# Reshaping a minibinder for a Vampirovibrio tRNA deaminase

An isoleucine on a β-strand marks this site on the tRNA-specific adenosine deaminase from Vampirovibrio. It offers a greasy side chain and a backbone open to hydrogen bonding, with a helix lying alongside. We begin with a 93-residue minibinder that covers both strand and helix, and compare each variant with the best design so far. All structures and changes in binding described here come from computation, not experiment.

Target sequence: MTSQNPHIPFMQAALAVAEQALPQDVPVGAVLIKKGQIICQAHNRREIDHNPIGHAEILCLEMAGNTLKNWRLSSCTLYVTLEPCPMCLSAILQARIDTLVYGASDPVMGACGSAMNLLPSSGGPKVIQSILETESRAMLKTFFKDRR

Starting binder: EEEEEEDEEDEEALEIILKILRSKKKKGKLRVIVTPLLIIIKAGKKVYTFQPSPEHLVLITDGKQMKFSKKSLKKVEAFIKELEGDGVEIEVQ

A model of the two together, with the target as the first chain:
Amino acid sequence: MTSQNPHIPFMQAALAVAEQALPQDVPVGAVLIKKGQIICQAHNRREIDHNPIGHAEILCLEMAGNTLKNWRLSSCTLYVTLEPCPMCLSAILQARIDTLVYGASDPVMGACGSAMNLLPSSGGPKVIQSILETESRAMLKTFFKDRR
Amino acid sequence: EEEEEEDEEDEEALEIILKILRSKKKKGKLRVIVTPLLIIIKAGKKVYTFQPSPEHLVLITDGKQMKFSKKSLKKVEAFIKELEGDGVEIEVQ
């Protein structure tokens, strides 16, 4: 039998990817799943690529569209270690992502209910929060502590 | 006609990857997470994620995907047992 929480393995993969952003970038990682299979994964690359919109979510959506040869990413689940900001949530909505799963809430920029709520009243993704939240938050806290 | 598995890697490619991982083990840099769906090997800053699919064993690393025959899963599982016997931390979920 699979684990009781099927989101945990994929969030673990997203966390592992998030670590790859260190030490240059904020350690946020994302994986995109279709039919139970990882289609792509990405971590923040703003510093690494000098890309002001190089968030894990944006990069993952771009890669998935290219891999699937379709801008509609319906029936896909996006796992991300930190609650999406307004930019990324809008991209997620445009891509028609079916399910959004995130780890840690973002009280500063989180657009799914923490700092603000930009989810549509209907027609948006199913949102599942707090999957491996403690681990996601710990990684972020360590990054910012080292940068005081 | 059976669709050609043109992107499928042979077992020799997998053996090279496992050899690289054994080198990382000797430096104390491996940590492994085993779940029902994925085997995730953290090798220092690199991450190797093995995912069985209906048709293949897929390895995802460095943003690239490599496909292996489904039989290769047993080889990876044996490698995980080898790592456990060598004292590598294996987290099972």
């Amino acid at each position: 039998m699979t684990s009781q929480n099927p989101h945990i393995p994929f969030m673990q993969a997203a966390l592992a990817v998030a670590e790859q952003a260190l030490p240059q970038d904020v350690p946020v990682g994302a994986v995109l799943i279709k039919k139970g299979q990882i289609i792509c994964q990405a971590h923040n690359r703003r510093e690494i690529d000098h890309n002001p919109i190089g968030h894990a979510e944006i990069l993952c959506l771009e890669m998935a569209g290219n891999t699937l040869k379709n801008w509609r990413l319906s029936s896909c689940t996006l796992y991300v270690t930190l609650e999406p900001c307004p930019m990324c949530l809008s991209a997620i909505l445009q891509a028609r992502i079916d399910t959004l799963v995130y780890g840690a809430s973002d009280p500063v920029m989180g657009a799914c209910g923490s700092a603000m709520n930009l989810l549509p009243s209907s027609g948006g993704p199913k949102v599942i929060q707090s999957i491996l939240e403690t681990e996601s938050r710990a990684m972020l806290k360590t990054f910012f502590k080292d940068r005081r | 006609e059976e669709e050609e598995e043109e992107d499928e890697e042979d077992e020799e490619a997998l053996e090279i990857i496992l050899k690289i991982l054994r080198s990382k083990k000797k430096k104390g840099k491996l940590r492994v997470i085993v779940t029902p769906l994925l085997i995730i090997i953290k090798a220092g800053k690199k991450v190797y994620t093995f995912q069985p699919s209906p048709e293949h064993l897929v390895l995802i690393t460095d943003g690239k995907q490599m496909k292996f025959s489904k039989k290769s899963l047993k080889k990876v599982e044996a490698f995980i047992k080898e790592l456990e016997g060598d004292g590598v931390e294996i987290e099972v979920q």

## 1. Position 65

The first swap puts arginine in place of the binder's Gln65, which hydrogen-bonds to the backbone of target Ile38 and Ile39. The variant is predicted to perform better than the starting design, so the swap is kept.

Arg65 retains the bond to Ile38, rests against Ile39 and hydrogen-bonds to target Gln37. Elsewhere, binder Val47 reaches target Val17, and binder Thr49 bonds to target Gln41. The longer side chain may help the binder settle along the target strand.

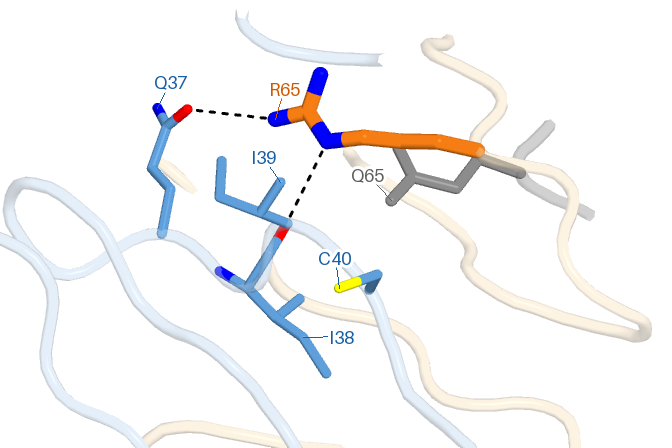
Arginine in place of Gln65 near target Gln37, Ile38 and Ile39, with the old side chain gray, the new one orange and target residues blue. Dashes in these pictures mark polar contacts in a single prediction; only those that persist from model to model count as bonds in the text.

## 2. Position 47

Next comes isoleucine in place of Val47, a binder strand residue lying against Ala16, Val17 and Gln20 of the target helix. The modelled effect is a probable impairment, and valine stays.

Ile47 still meets Ala16 and Val17 but loses Gln20. The fit against the helix seems too close for an extra carbon.

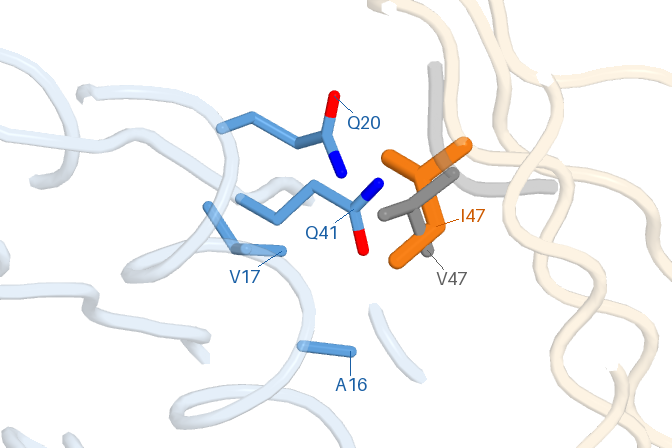
Isoleucine in place of Val47, with target Ala16, Val17 and Gln20.

## 3. Position 58

This variant has isoleucine in place of Val58, a binder strand residue that only grazes target Ile38. The predicted outcome for binding is an improvement, and the swap carries forward.

Ile58 leans on target Gln37. Here the extra carbon probably fills spare room, while preserving the branched shape that suits a strand.

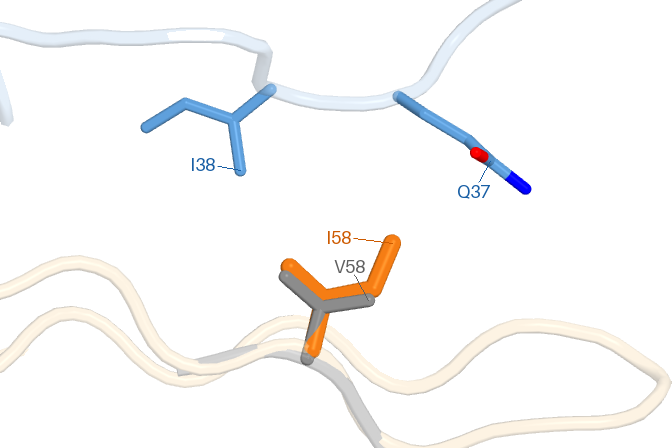
Isoleucine in place of Val58, with target Gln37 and Ile38.

## 4. Position 37

Now take alanine in place of Leu37, which reaches from a binder loop to target Pro9 and Phe10. Predicted affinity probably stays level with the best design so far, and leucine remains.

Ala37 touches Pro9 but no longer Phe10. The loss may matter little because binder Leu38 covers the same patch.

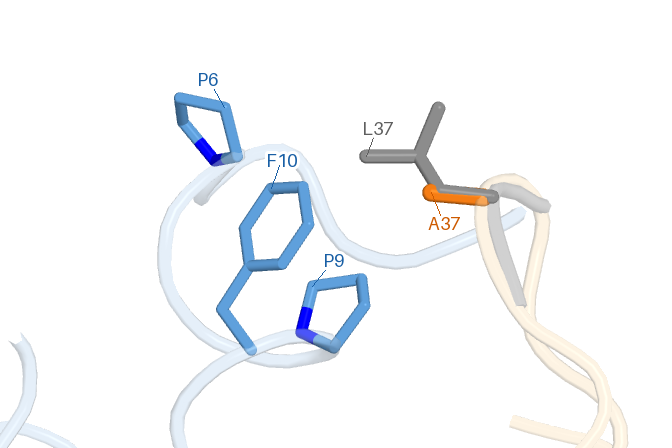
Alanine in place of Leu37, with target Pro9 and Phe10.

## 5. Positions 51 and 65

Two binder swaps arrive together: asparagine in place of Gln51 and tryptophan in place of Arg65. Gln51 hydrogen-bonds to the backbone of target Gly36 and Ile38, while Arg65 bonds to target Gln37 and Ile38. The variant is predicted to perform far worse than the best design so far, and both swaps are dropped.

No reliable bound arrangement emerges, so there are no new contacts to read. Asparagine may be too short, or tryptophan too bulky, but the pair cannot tell us which.

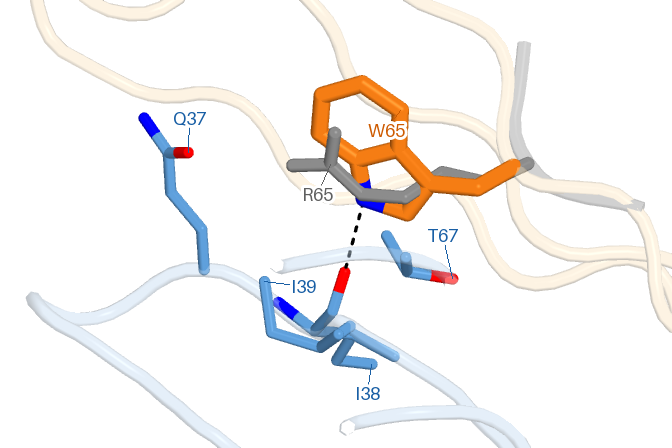
Tryptophan in place of Arg65, with target Gln37, Ile38, Ile39 and Thr67.

## 6. Position 60

Consider valine in place of Ile60, a binder strand residue resting on target Ile38 and Gln41. The computed verdict is a probable improvement, and valine is adopted.

Val60 keeps those contacts, adds target Cys40 and forms a backbone hydrogen bond to Gln41. A smaller side chain plausibly lets the binder's backbone draw close enough to bond.

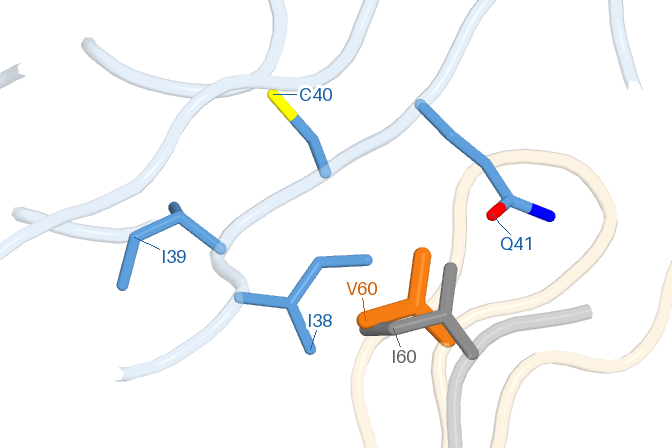
Valine in place of Ile60, with target Ile38, Cys40 and Gln41.

## 7. Position 47

Here we have tyrosine in place of Val47. The binder's valine sits on target Ala16, Val17 and Gln20, and its backbone now bonds to target Gln41. The predicted outcome is a large decline in binding, so valine stays.

Of those partners, Tyr47 keeps only Gln20. Binder Leu38, Ile40 and Thr49 also lose contact with target Pro9, Gln12 and Ile38, respectively. The ring probably props the surfaces apart, a more severe version of the crowding suggested by isoleucine.

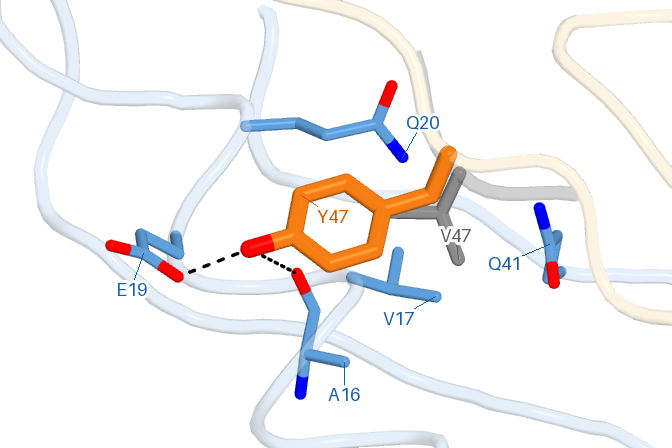
Tyrosine in place of Val47, with target Ala16, Val17, Gln20 and Gln41.

## 8. Position 42

This swap puts arginine in place of binder Lys42, which lies over target Ala16 and forms a salt bridge with target Glu19. Modelled affinity probably matches that of the best design so far, and lysine is retained.

Arg42 makes the same contacts. Either long, positively charged side chain appears able to do the job.

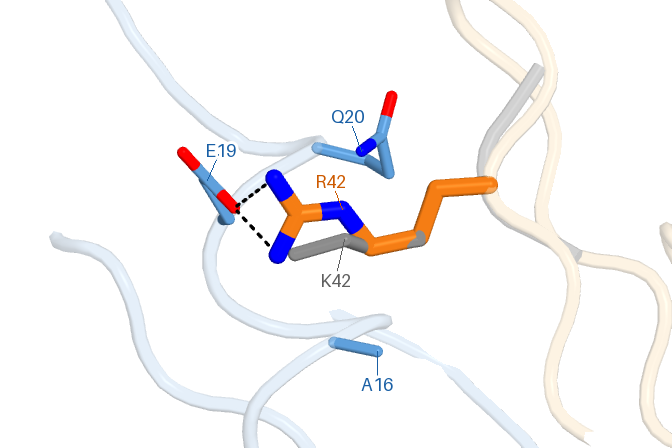
Arginine in place of Lys42, with target Ala16 and Glu19.

## 9. Positions 37 and 65

The binder receives isoleucine in place of Leu37 and tyrosine in place of Arg65. The leucine covers target Pro9 and Phe10, while the arginine bonds to target Gln37 and Ile38 and rests on Ile39. The variant is predicted to perform on par with the best design so far, and neither swap is kept.

Ile37 preserves leucine's contacts. Tyr65 gives up the hydrogen bonds and lies against target Ile39 and Thr67, and binder Arg31 loses a salt bridge to target Glu19. Ring packing may offset the lost bonds, though the swaps cannot be judged separately.

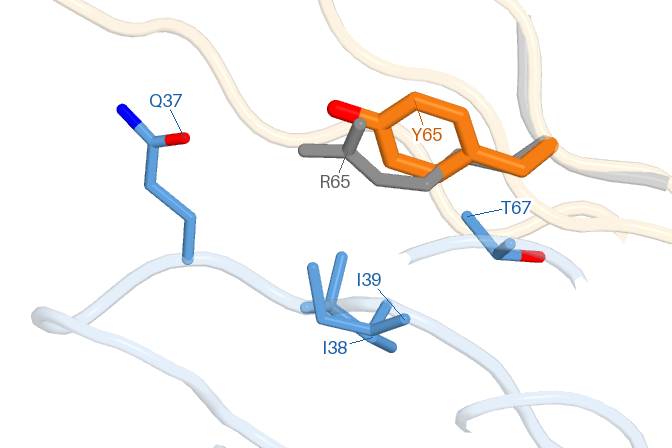
Tyrosine in place of Arg65, with target Gln37, Ile38, Ile39 and Thr67.

## 10. Position 60

Next is leucine in place of binder Val60, which contacts target Ile38, Cys40 and Gln41 and makes a backbone bond to Gln41. The prediction is a probable impairment, and valine remains.

Leu60 additionally touches target Ile39, but the backbone bond disappears, and binder Thr49 slips off target Ile38. Like the original isoleucine, leucine seems to hold the backbone too far away. Touching more residues need not mean fitting better.

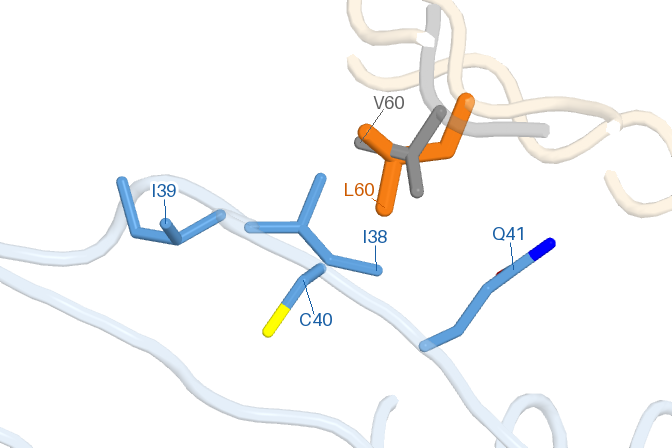
Leucine in place of Val60, with target Ile38, Ile39, Cys40 and Gln41.

## 11. Position 38

This variant carries isoleucine in place of the binder's Leu38, a loop residue against target Pro9 and Phe10. The predicted outcome for binding is no real change, and leucine stays.

The isoleucine covers the same pair, although binder Arg31 loses its salt bridge to target Glu19. This hydrophobic patch appears to accept either branching pattern.

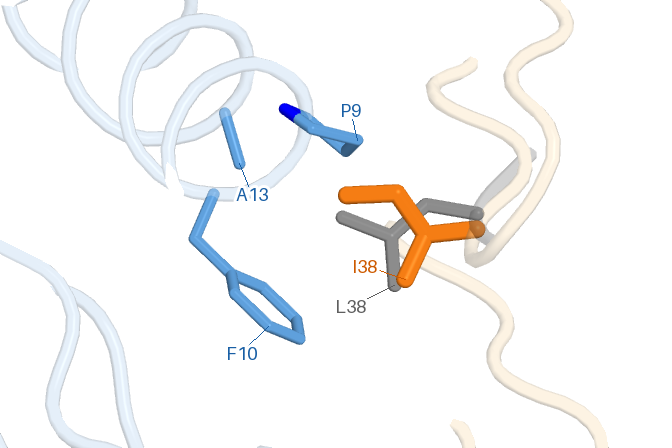
Isoleucine in place of binder Leu38, with target Pro9 and Phe10.

## 12. Positions 36 and 49

Now the binder takes serine in place of Pro36 and leucine in place of Thr49. The loop proline has no consistent target contact, while the strand threonine touches target Ile38 and hydrogen-bonds to target Gln41. Predicted affinity probably rises above the best design so far, and both swaps carry forward.

Ser36 merely brushes target Pro9. Leu49 gives up the hydrogen bond and nestles among target Ala13, Ile38 and Gln41. Binder Leu38 gains contact with target Ile38 as binder Gln51 stops packing against it. Binder Val47 adds a backbone bond to target Gln20, and binder Asp62 forms a salt bridge with target Arg45.

Leucine plausibly fills a hydrophobic hollow between helix and strand, but serine may also help by relaxing the loop. Neither is tested alone.

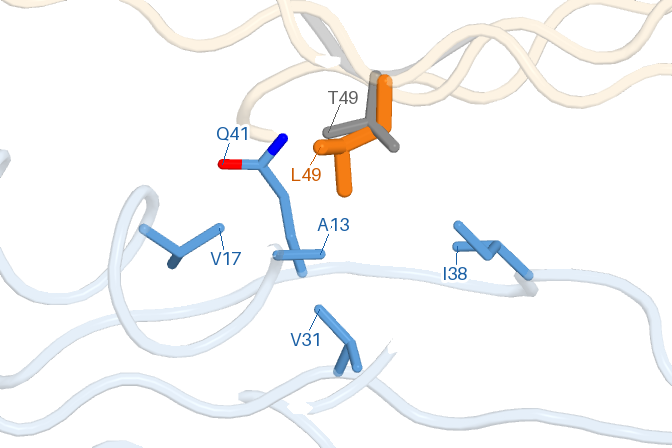
Leucine in place of Thr49, with target Ala13, Ile38 and Gln41.

## 13. Position 61

Take valine in place of Thr61, a binder strand residue that scarcely reaches target Gln41. The modelled result is probably a wash, so threonine stays.

The similarly shaped Val61 is just as peripheral. The bond from binder Val47 to target Gln20 and the bridge from binder Asp62 to target Arg45 both vanish, which suggests that neither is essential.

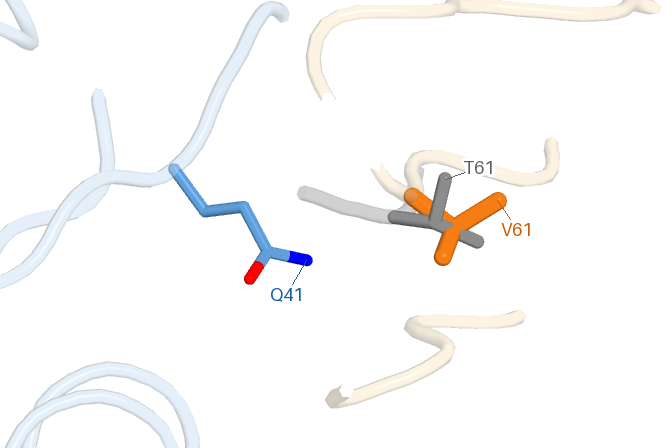
Valine in place of Thr61, with target Gln41.

## 14. Position 49

Here the swap is phenylalanine in place of binder Leu49, which sits among target Ala13, Ile38 and Gln41. Binding is predicted to decline, and leucine is retained.

Phe49 keeps those partners and also reaches target Val17 and Val31. However, binder Leu38 loses target Phe10, and binder Val47 loses both target Val17 and its bond to Gln20. The ring probably overfills the hollow at its neighbours' expense.

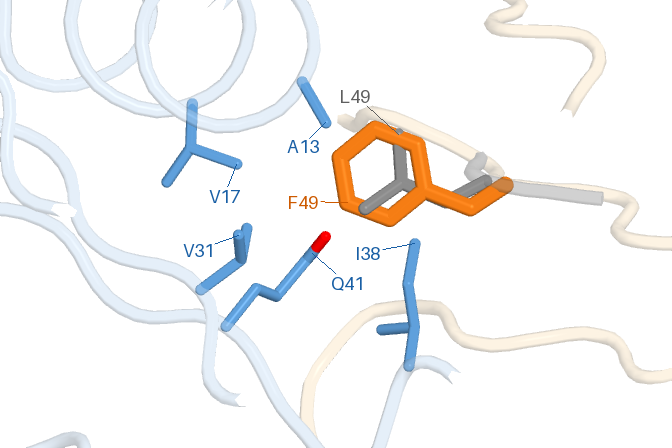
Phenylalanine in place of Leu49, with target Ala13, Val17, Val31, Ile38 and Gln41.

## 15. Position 51

This swap puts leucine in place of binder Gln51, which bonds to the backbone of target Gly36 and Ile38 and rests on target Gln37. Predicted affinity sinks far below the best design so far, and glutamine stays.

Leu51 touches target Phe10, Gln37 and Ile38, but its side chain cannot form hydrogen bonds. Binder Leu38 also leaves target Ile38, and the bonds to target Gln20 and Arg45 disappear. Covering backbone groups without giving them a polar partner is probably costly. The asparagine variant is consistent with a need for glutamine's reach, though it carries a second swap.

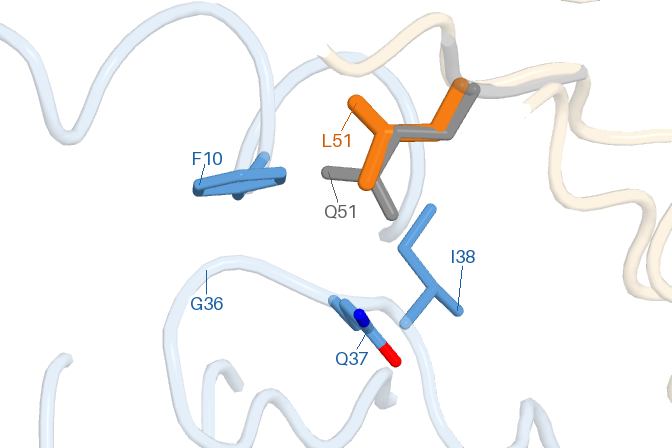
Leucine in place of Gln51, with target Phe10, Gly36, Gln37 and Ile38.

## What the target wants

The best design overall is variant 12, which differs from the start by Ser36, Leu49, Ile58, Val60 and Arg65. It is predicted to bind far better than the starting design, and its interface is modelled with confidence.

Final binder: EEEEEEDEEDEEALEIILKILRSKKKKGKLRVIVTSLLIIIKAGKKVYLFQPSPEHLILVTDGKRMKFSKKSLKKVEAFIKELEGDGVEIEVQ

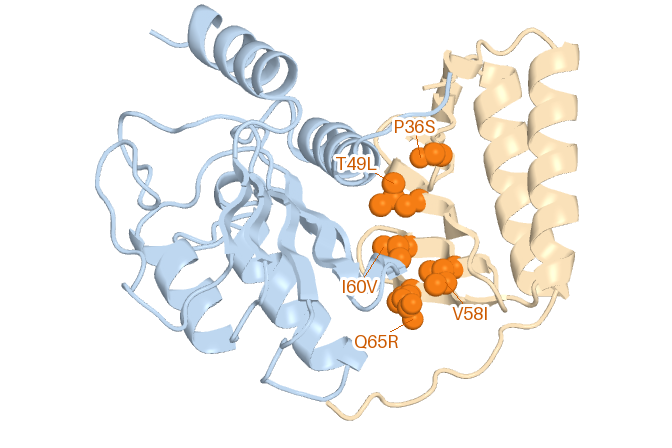
The whole final complex, with the target pale blue, the binder pale orange and side chains that differ from the start as orange spheres.

Along the target strand, the predictions favor glutamine at binder position 51, bonding to the backbone of target Gly36 and Ile38. They also favor isoleucine at 58 against target Gln37, and a compact valine at 60, where the binder's backbone can reach target Gln41. Arginine is preferred to glutamine at 65, although tyrosine is tolerated in a paired swap.

Toward the target helix, they favor valine at binder position 47 and leucine at 49, the latter introduced together with Ser36. The edges are more forgiving: lysine or arginine at 42 pairs with target Glu19, several aliphatic residues at 37 and 38 suit the patch at target Pro9 and Phe10, and position 61 accepts threonine or valine.

The changes to avoid, by these predictions, are side chains larger than valine at binder positions 47 and 60, an aromatic ring at 49, and a nonpolar replacement for Gln51.